The surface considered here belongs to a glutathione transferase from Caenorhabditis. It spans two helical regions and the strand and loops near them, mixing aromatic and aliphatic side chains with several arginines and lysines. The binder is a 68-residue miniprotein with three helices. All structures and outcomes are computed, with each effect on binding inferred from a model of the complex rather than measured.

Target sequence: MTHYKLIYFDARGFGEPARQLFHLAGVPFEDVRISFEELMPGKQSAYWLEMKEKTPFGRLPVLSMDGFELAQSAAISRYLAKKFGYSGKTPEEEVWADAIVDQFKDYMESFRLFIYAQREGKSAEEVKTIHDKKYVPAKNQFLEVIDRILKTNKTGYIVGNGLTWADLVVADHIFTLQNIKKLDDGIHQNLKKYQESIYSLPELKEHIEKRPKSEM

Starting binder: MSDDFKDALDIMMFMFDDDDFEPLIEFLKKVQEIEDKNGGDDDDIDVEIEKYKALMAFYELLKKKRKQ

## Variant 1: E48M/Y52G

Binder Glu48 and Tyr52 lie in helix 3 and have no assignable partners, because the starting design cannot be placed reliably on the target. The pair is predicted to be damaging. Placement stays uncertain, so contacts offer no explanation, although glycine may destabilize the helix.

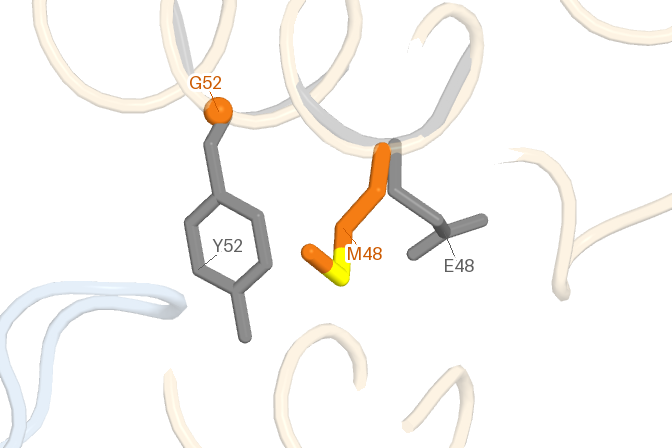
E48M/Y52G, with the old binder laid onto the new pose, old side chains in gray and new ones in orange; target residues, blue in close-ups, are too distant to appear. Throughout, dashed lines are the polar contacts of just the one model drawn; the text follows the consensus of the predictions, so the two can differ.

## Variant 2: E35K/I45M

Again in the starting design, these substitutions reverse a charge in helix 2 and replace a branched side chain in helix 3. They too are predicted to be damaging. Without a dependable pose, the cause remains open.

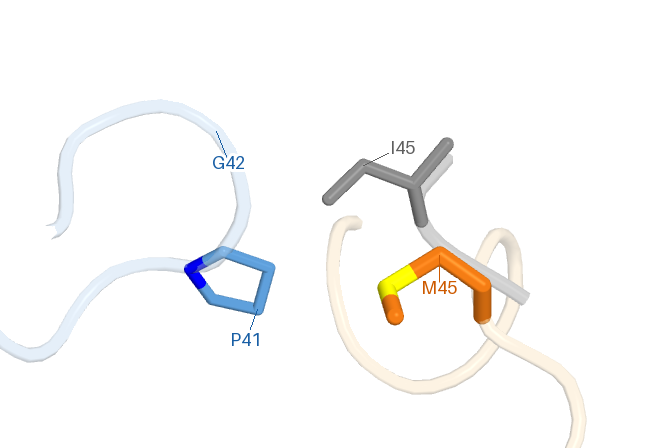
I45M beside target Pro41 and Gly42.

## Variant 3: D7Q

Binder Asp7, in helix 1, likewise has no assignable contacts. Glutamine is predicted to be strongly advantageous, and this variant becomes the current lead. Gln7 rests against target Phe9 and Arg59 and hydrogen-bonds to the backbone of target Gly58 and Leu60. Its longer, neutral side chain can both donate and accept hydrogen bonds, which probably suits this backbone better than a short carboxylate.

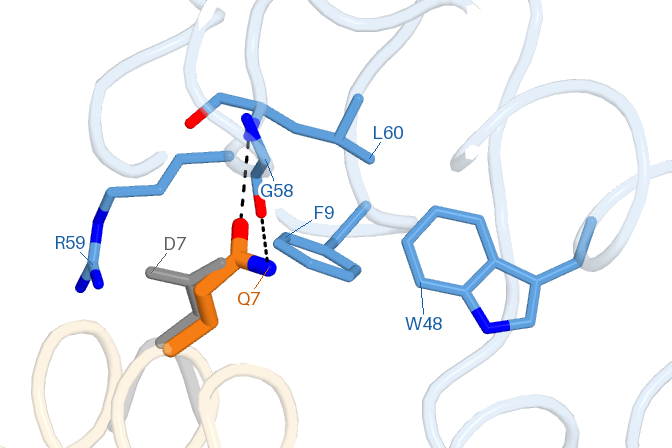
D7Q among target Phe9, Trp48, Gly58, Arg59 and Leu60.

## Variant 4: M56F

Met56, in binder helix 3, makes no consistent contact with the target. Its replacement is predicted to be advantageous and is carried forward. Phe56 meets target Phe36 and Glu37, while binder Ile49 gains target Met40. The rigid ring may seat helix 3 well enough to offset losses elsewhere, including a hydrogen bond from binder Asp4 to target Gln44.

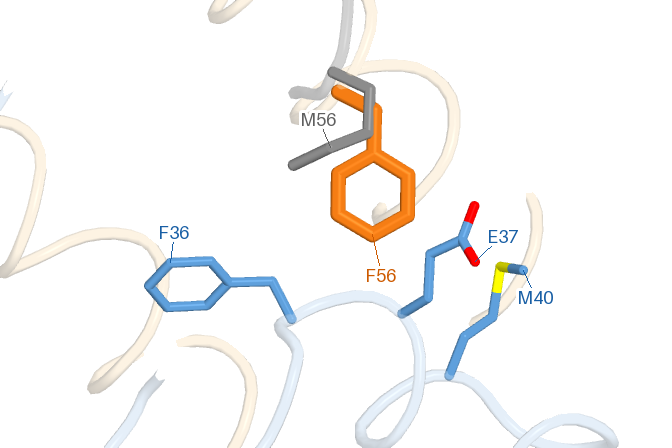
M56F with target Phe36, Glu37 and Met40.

## Variant 5: E48Q

Binder Glu48 lies against target Pro41 in the current lead. Exchanging its acid for an amide is predicted to be damaging. Gln48 keeps the proline contact, so local packing does not explain the result. The lost charge may matter, as may a new approach of binder Arg66 to the similarly charged target Lys182.

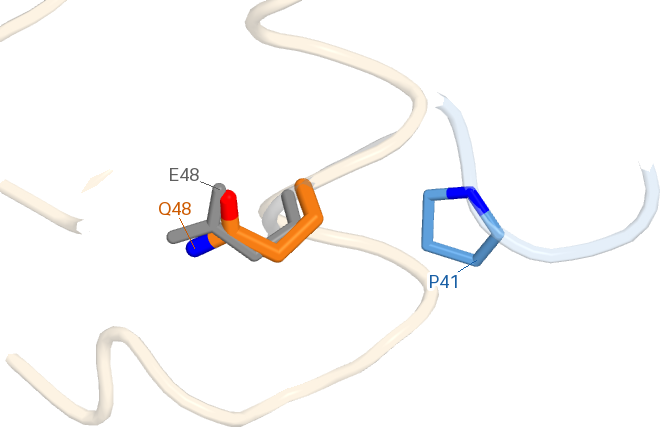
E48Q next to target Pro41.

## Variant 6: L28A/E48R

Leu28, in binder helix 2, touches target Ile115, while binder Glu48 touches target Pro41. Together the substitutions are predicted to be severely damaging. Ala28 contacts target Gln118 instead, Arg48 sits near target Lys52, and binder Phe16 loses target Phe111, His131 and Tyr135. Both reduced hydrophobic packing and charge repulsion could contribute.

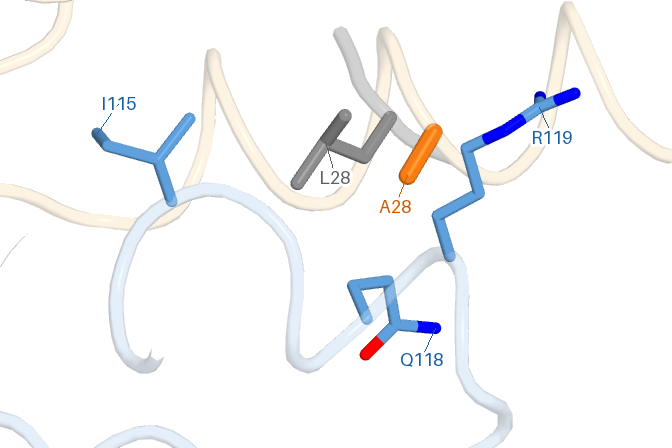
L28A with target Ile115, Gln118 and Arg119.

## Variant 7: L28A

Here only binder Leu28, the partner of target Ile115, is shortened. This alone is predicted to be severely damaging, and the binder no longer has a well-defined pose. Leucine's bulk probably helps hold helix 2 against the target or supports the binder's own fold. A large penalty thus arises without E48R, whose separate effect remains unknown.

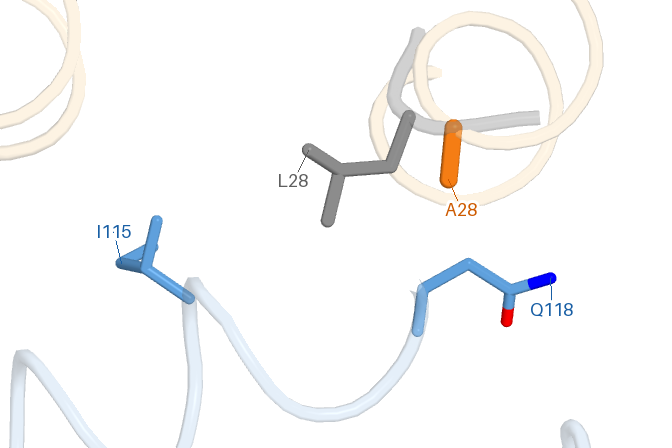
L28A near target Ile115 and Gln118.

## Variant 8: D18V

Asp18, in the loop after binder helix 1, forms a salt bridge with target Lys139. Valine is predicted to be highly damaging. It touches target His131 but cannot pair with the lysine, and binder Phe16 loses target Phe111 and Phe114. The salt bridge may help position the whole loop.

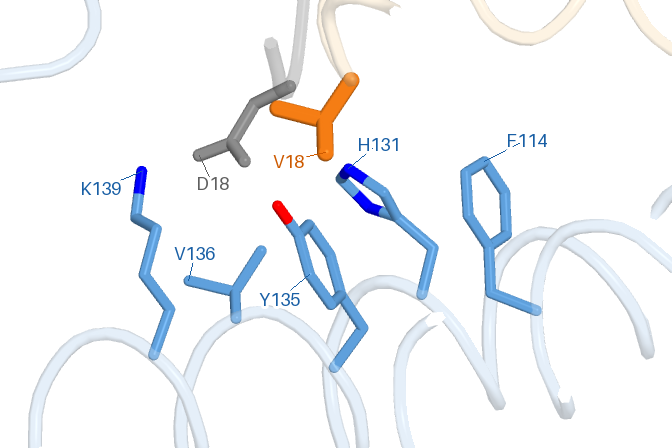
D18V among target Phe114, His131, Tyr135, Val136 and Lys139.

## Variant 9: D4N

Early in helix 1, binder Asp4 contacts target Leu39 and pairs with target Lys52. The similarly sized asparagine is predicted to be severely damaging. It loses the salt bridge and only grazes target Leu39 and Trp48. Because shape changes so little, the negative charge is the likely requirement.

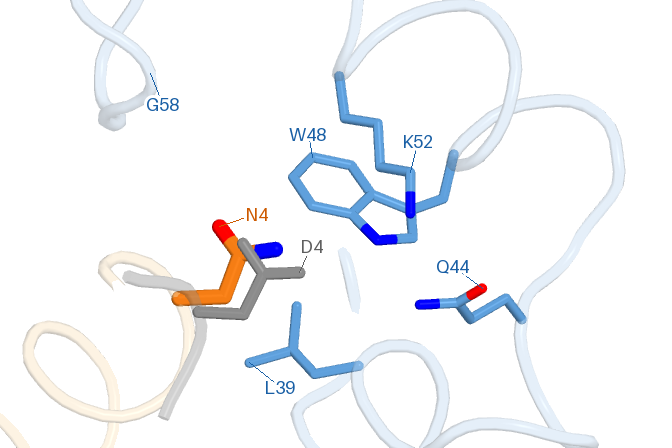
D4N with target Leu39, Gln44, Trp48 and Lys52.

## Variant 10: Q7E/I11Y

Binder Gln7 hydrogen-bonds to the target backbone, and Ile11, one turn along helix 1, contacts target Phe36 and Met216. The combination is predicted to be highly damaging and leaves no reliable pose. Glutamate lacks the amide's hydrogen-bond donor, as the original aspartate did, and tyrosine may be too large for its site. The two effects cannot be separated here.

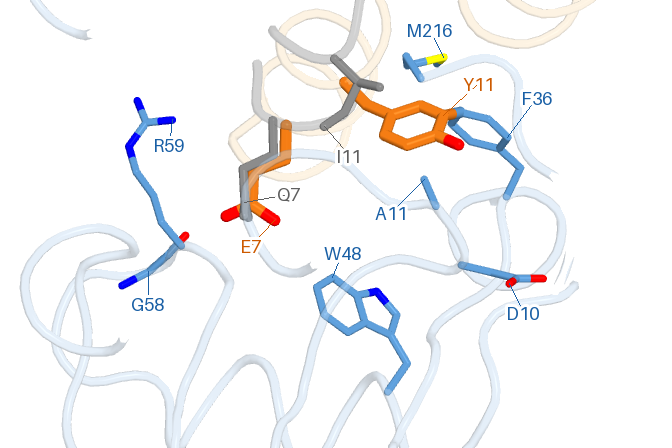
Q7E/I11Y near target Phe36, Trp48, Gly58, Arg59 and Met216.

## Variant 11: D4M/R66W

Binder Asp4 pairs with target Lys52, while Arg66, late in helix 3, leans on target Ile180. Replacing both is predicted to be severely damaging, and the binder's placement becomes uncertain. Loss of the acid could suffice, judging from D4N, so little can be concluded about tryptophan.

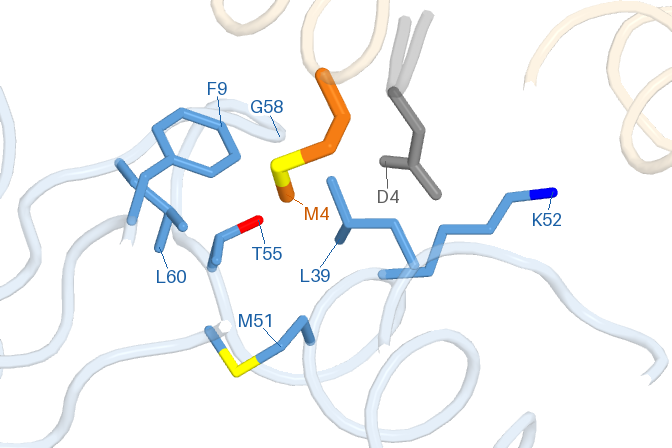
D4M with target Phe9, Leu39, Met51 and Lys52.

## Variant 12: D10W

From helix 1, binder Asp10 forms salt bridges with target Arg59 and Arg112. Tryptophan here is predicted to be highly damaging. No dependable pose remains, plausibly because a bulky neutral ring crowds the arginines without balancing their charge.

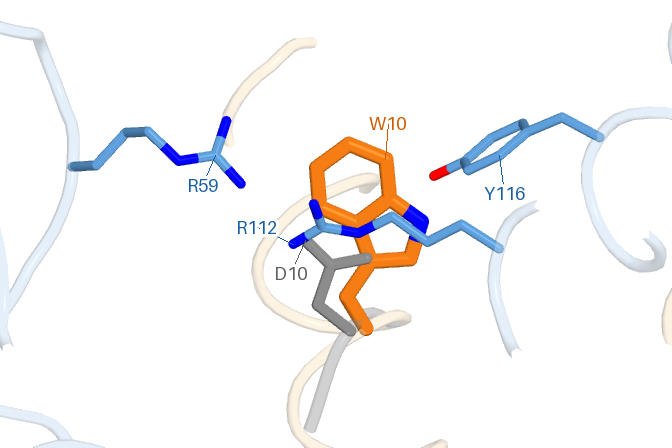
D10W, laid onto the earlier design's pose, with target Arg59, Arg112 and Tyr116.

## Variant 13: M13L/R66Q

Met13, in binder helix 1, touches target Met108, Phe111 and Arg112, and binder Arg66 touches target Ile180. The pair is predicted to be tolerated, with essentially no net change, so the current lead stays. Leu13 shifts to target Ile115, while Gln66 keeps Ile180 and adds a backbone hydrogen bond with target Lys181. Such gains may balance the packing lost by binder Asp4 and Phe16.

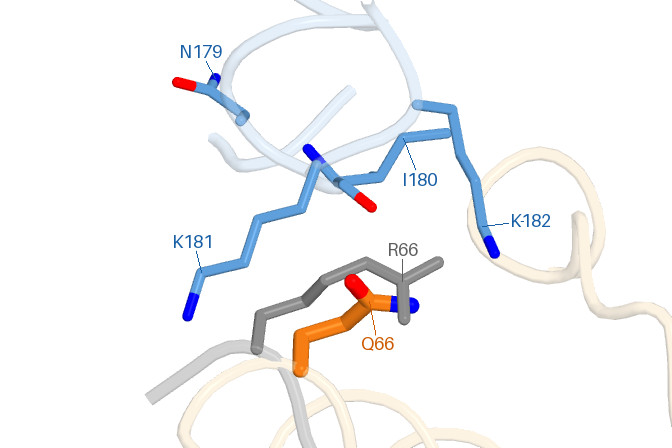
R66Q beside target Asn179, Ile180, Lys181 and Lys182.

## Variant 14: L24M/Y52M

Leu24, in binder helix 2, meets target Phe111, Phe114 and Ile115, while binder Tyr52 covers target Leu39, Met40 and Pro41. The two methionines are predicted to be advantageous, and both enter the current lead. Met24 keeps the same partners, whereas Met52 gives up Pro41. Elsewhere, binder Asp19 gains a salt bridge with target Lys182. Flexible side chains may let the binder settle differently, but neither substitution can be credited alone.

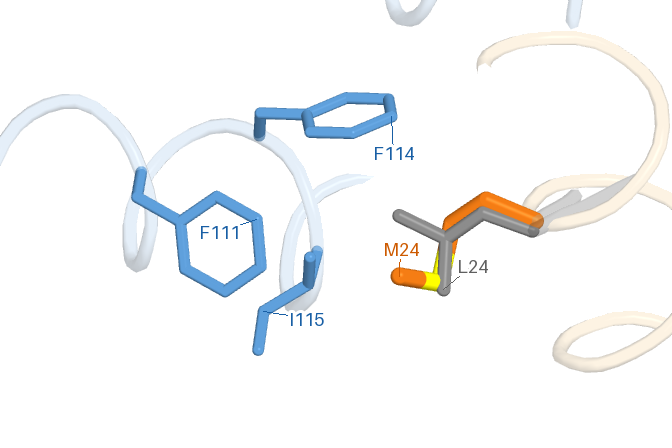
L24M against target Phe111, Phe114 and Ile115.

## Variant 15: F14M/M52W

Phe14 of binder helix 1 contacts Gly13, Phe14 and Met216 of the target, and binder Met52 contacts target Leu39 and Met40. This pair is predicted to be advantageous and is retained. Met14 keeps the same neighbors, and Trp52 reaches target Pro41 as well. Binder Ala8 and Met12 gain target Phe36, although binder Met13 loses some packing. A pliable residue at position 14 and a broad ring at 52 may jointly improve the fit.

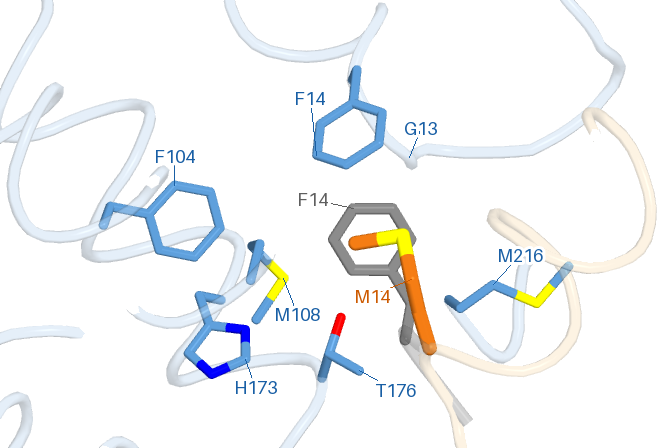
F14M among target Gly13, Phe14, Met108, Thr176 and Met216.

## Variant 16: F56L

Binder Phe56 now lies against target Phe36, Glu37 and Met40. Leucine is predicted to be damaging. It only brushes these residues, and binder Ile25 and Leu28 lose their contacts with target Phe114 and Ile115, respectively. Together with M56F, this suggests that the site rewards the size and flat face of a ring beyond hydrophobicity alone.

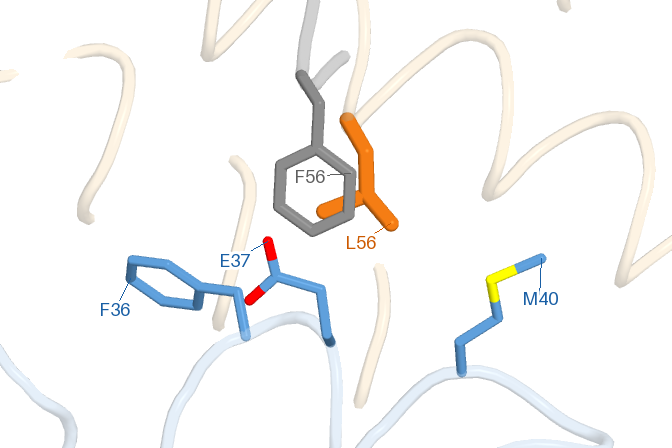
F56L with target Phe36, Glu37 and Met40.

## What the target asks of a binder

Variant 15 is the best design overall, with a large predicted advantage over the start and a confidently modelled interface. It carries D7Q/F14M/L24M/Y52W/M56F.

Final binder: MSDDFKQALDIMMMMFDDDDFEPMIEFLKKVQEIEDKNGGDDDDIDVEIEKWKALFAFYELLKKKRKQ

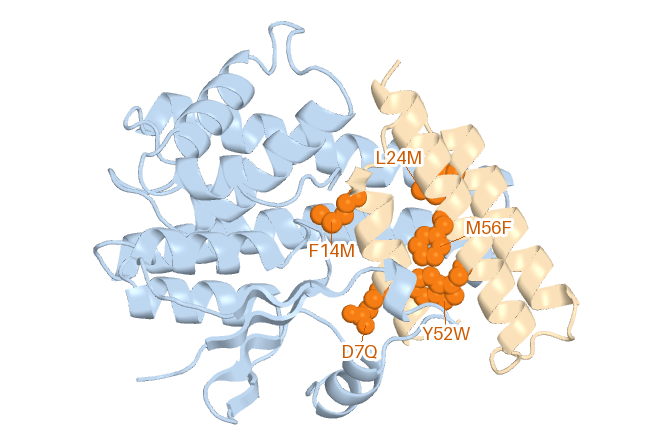
The final complex, with the target pale blue, the binder pale orange and side chains that differ from the start as orange spheres.

The predictions favor precise polar contacts along binder helix 1 and the following loop. Position 7 suits a glutamine that reaches the backbone of target Gly58 and Leu60. Positions 4, 10 and 18 suit acids, facing target Lys52, Arg112 and Lys139, respectively.

Around these, the models favor well-filled hydrophobic contacts: binder Leu28 against target Ile115, and binder Phe56 against target Phe36, Glu37 and Met40. Binder Met14, Met24 and Trp52 are also favored, though each is supported only as part of a pair. Binder Ile11 and Phe16 cover aromatic patches on the target, but neither is tested alone.

The changes to avoid are neutralizing those acids or binder Glu48, placing an acid at position 7, and shrinking the side chains at positions 28 and 56. Even a conservative exchange can weaken predicted binding when it removes a charge that the target complements.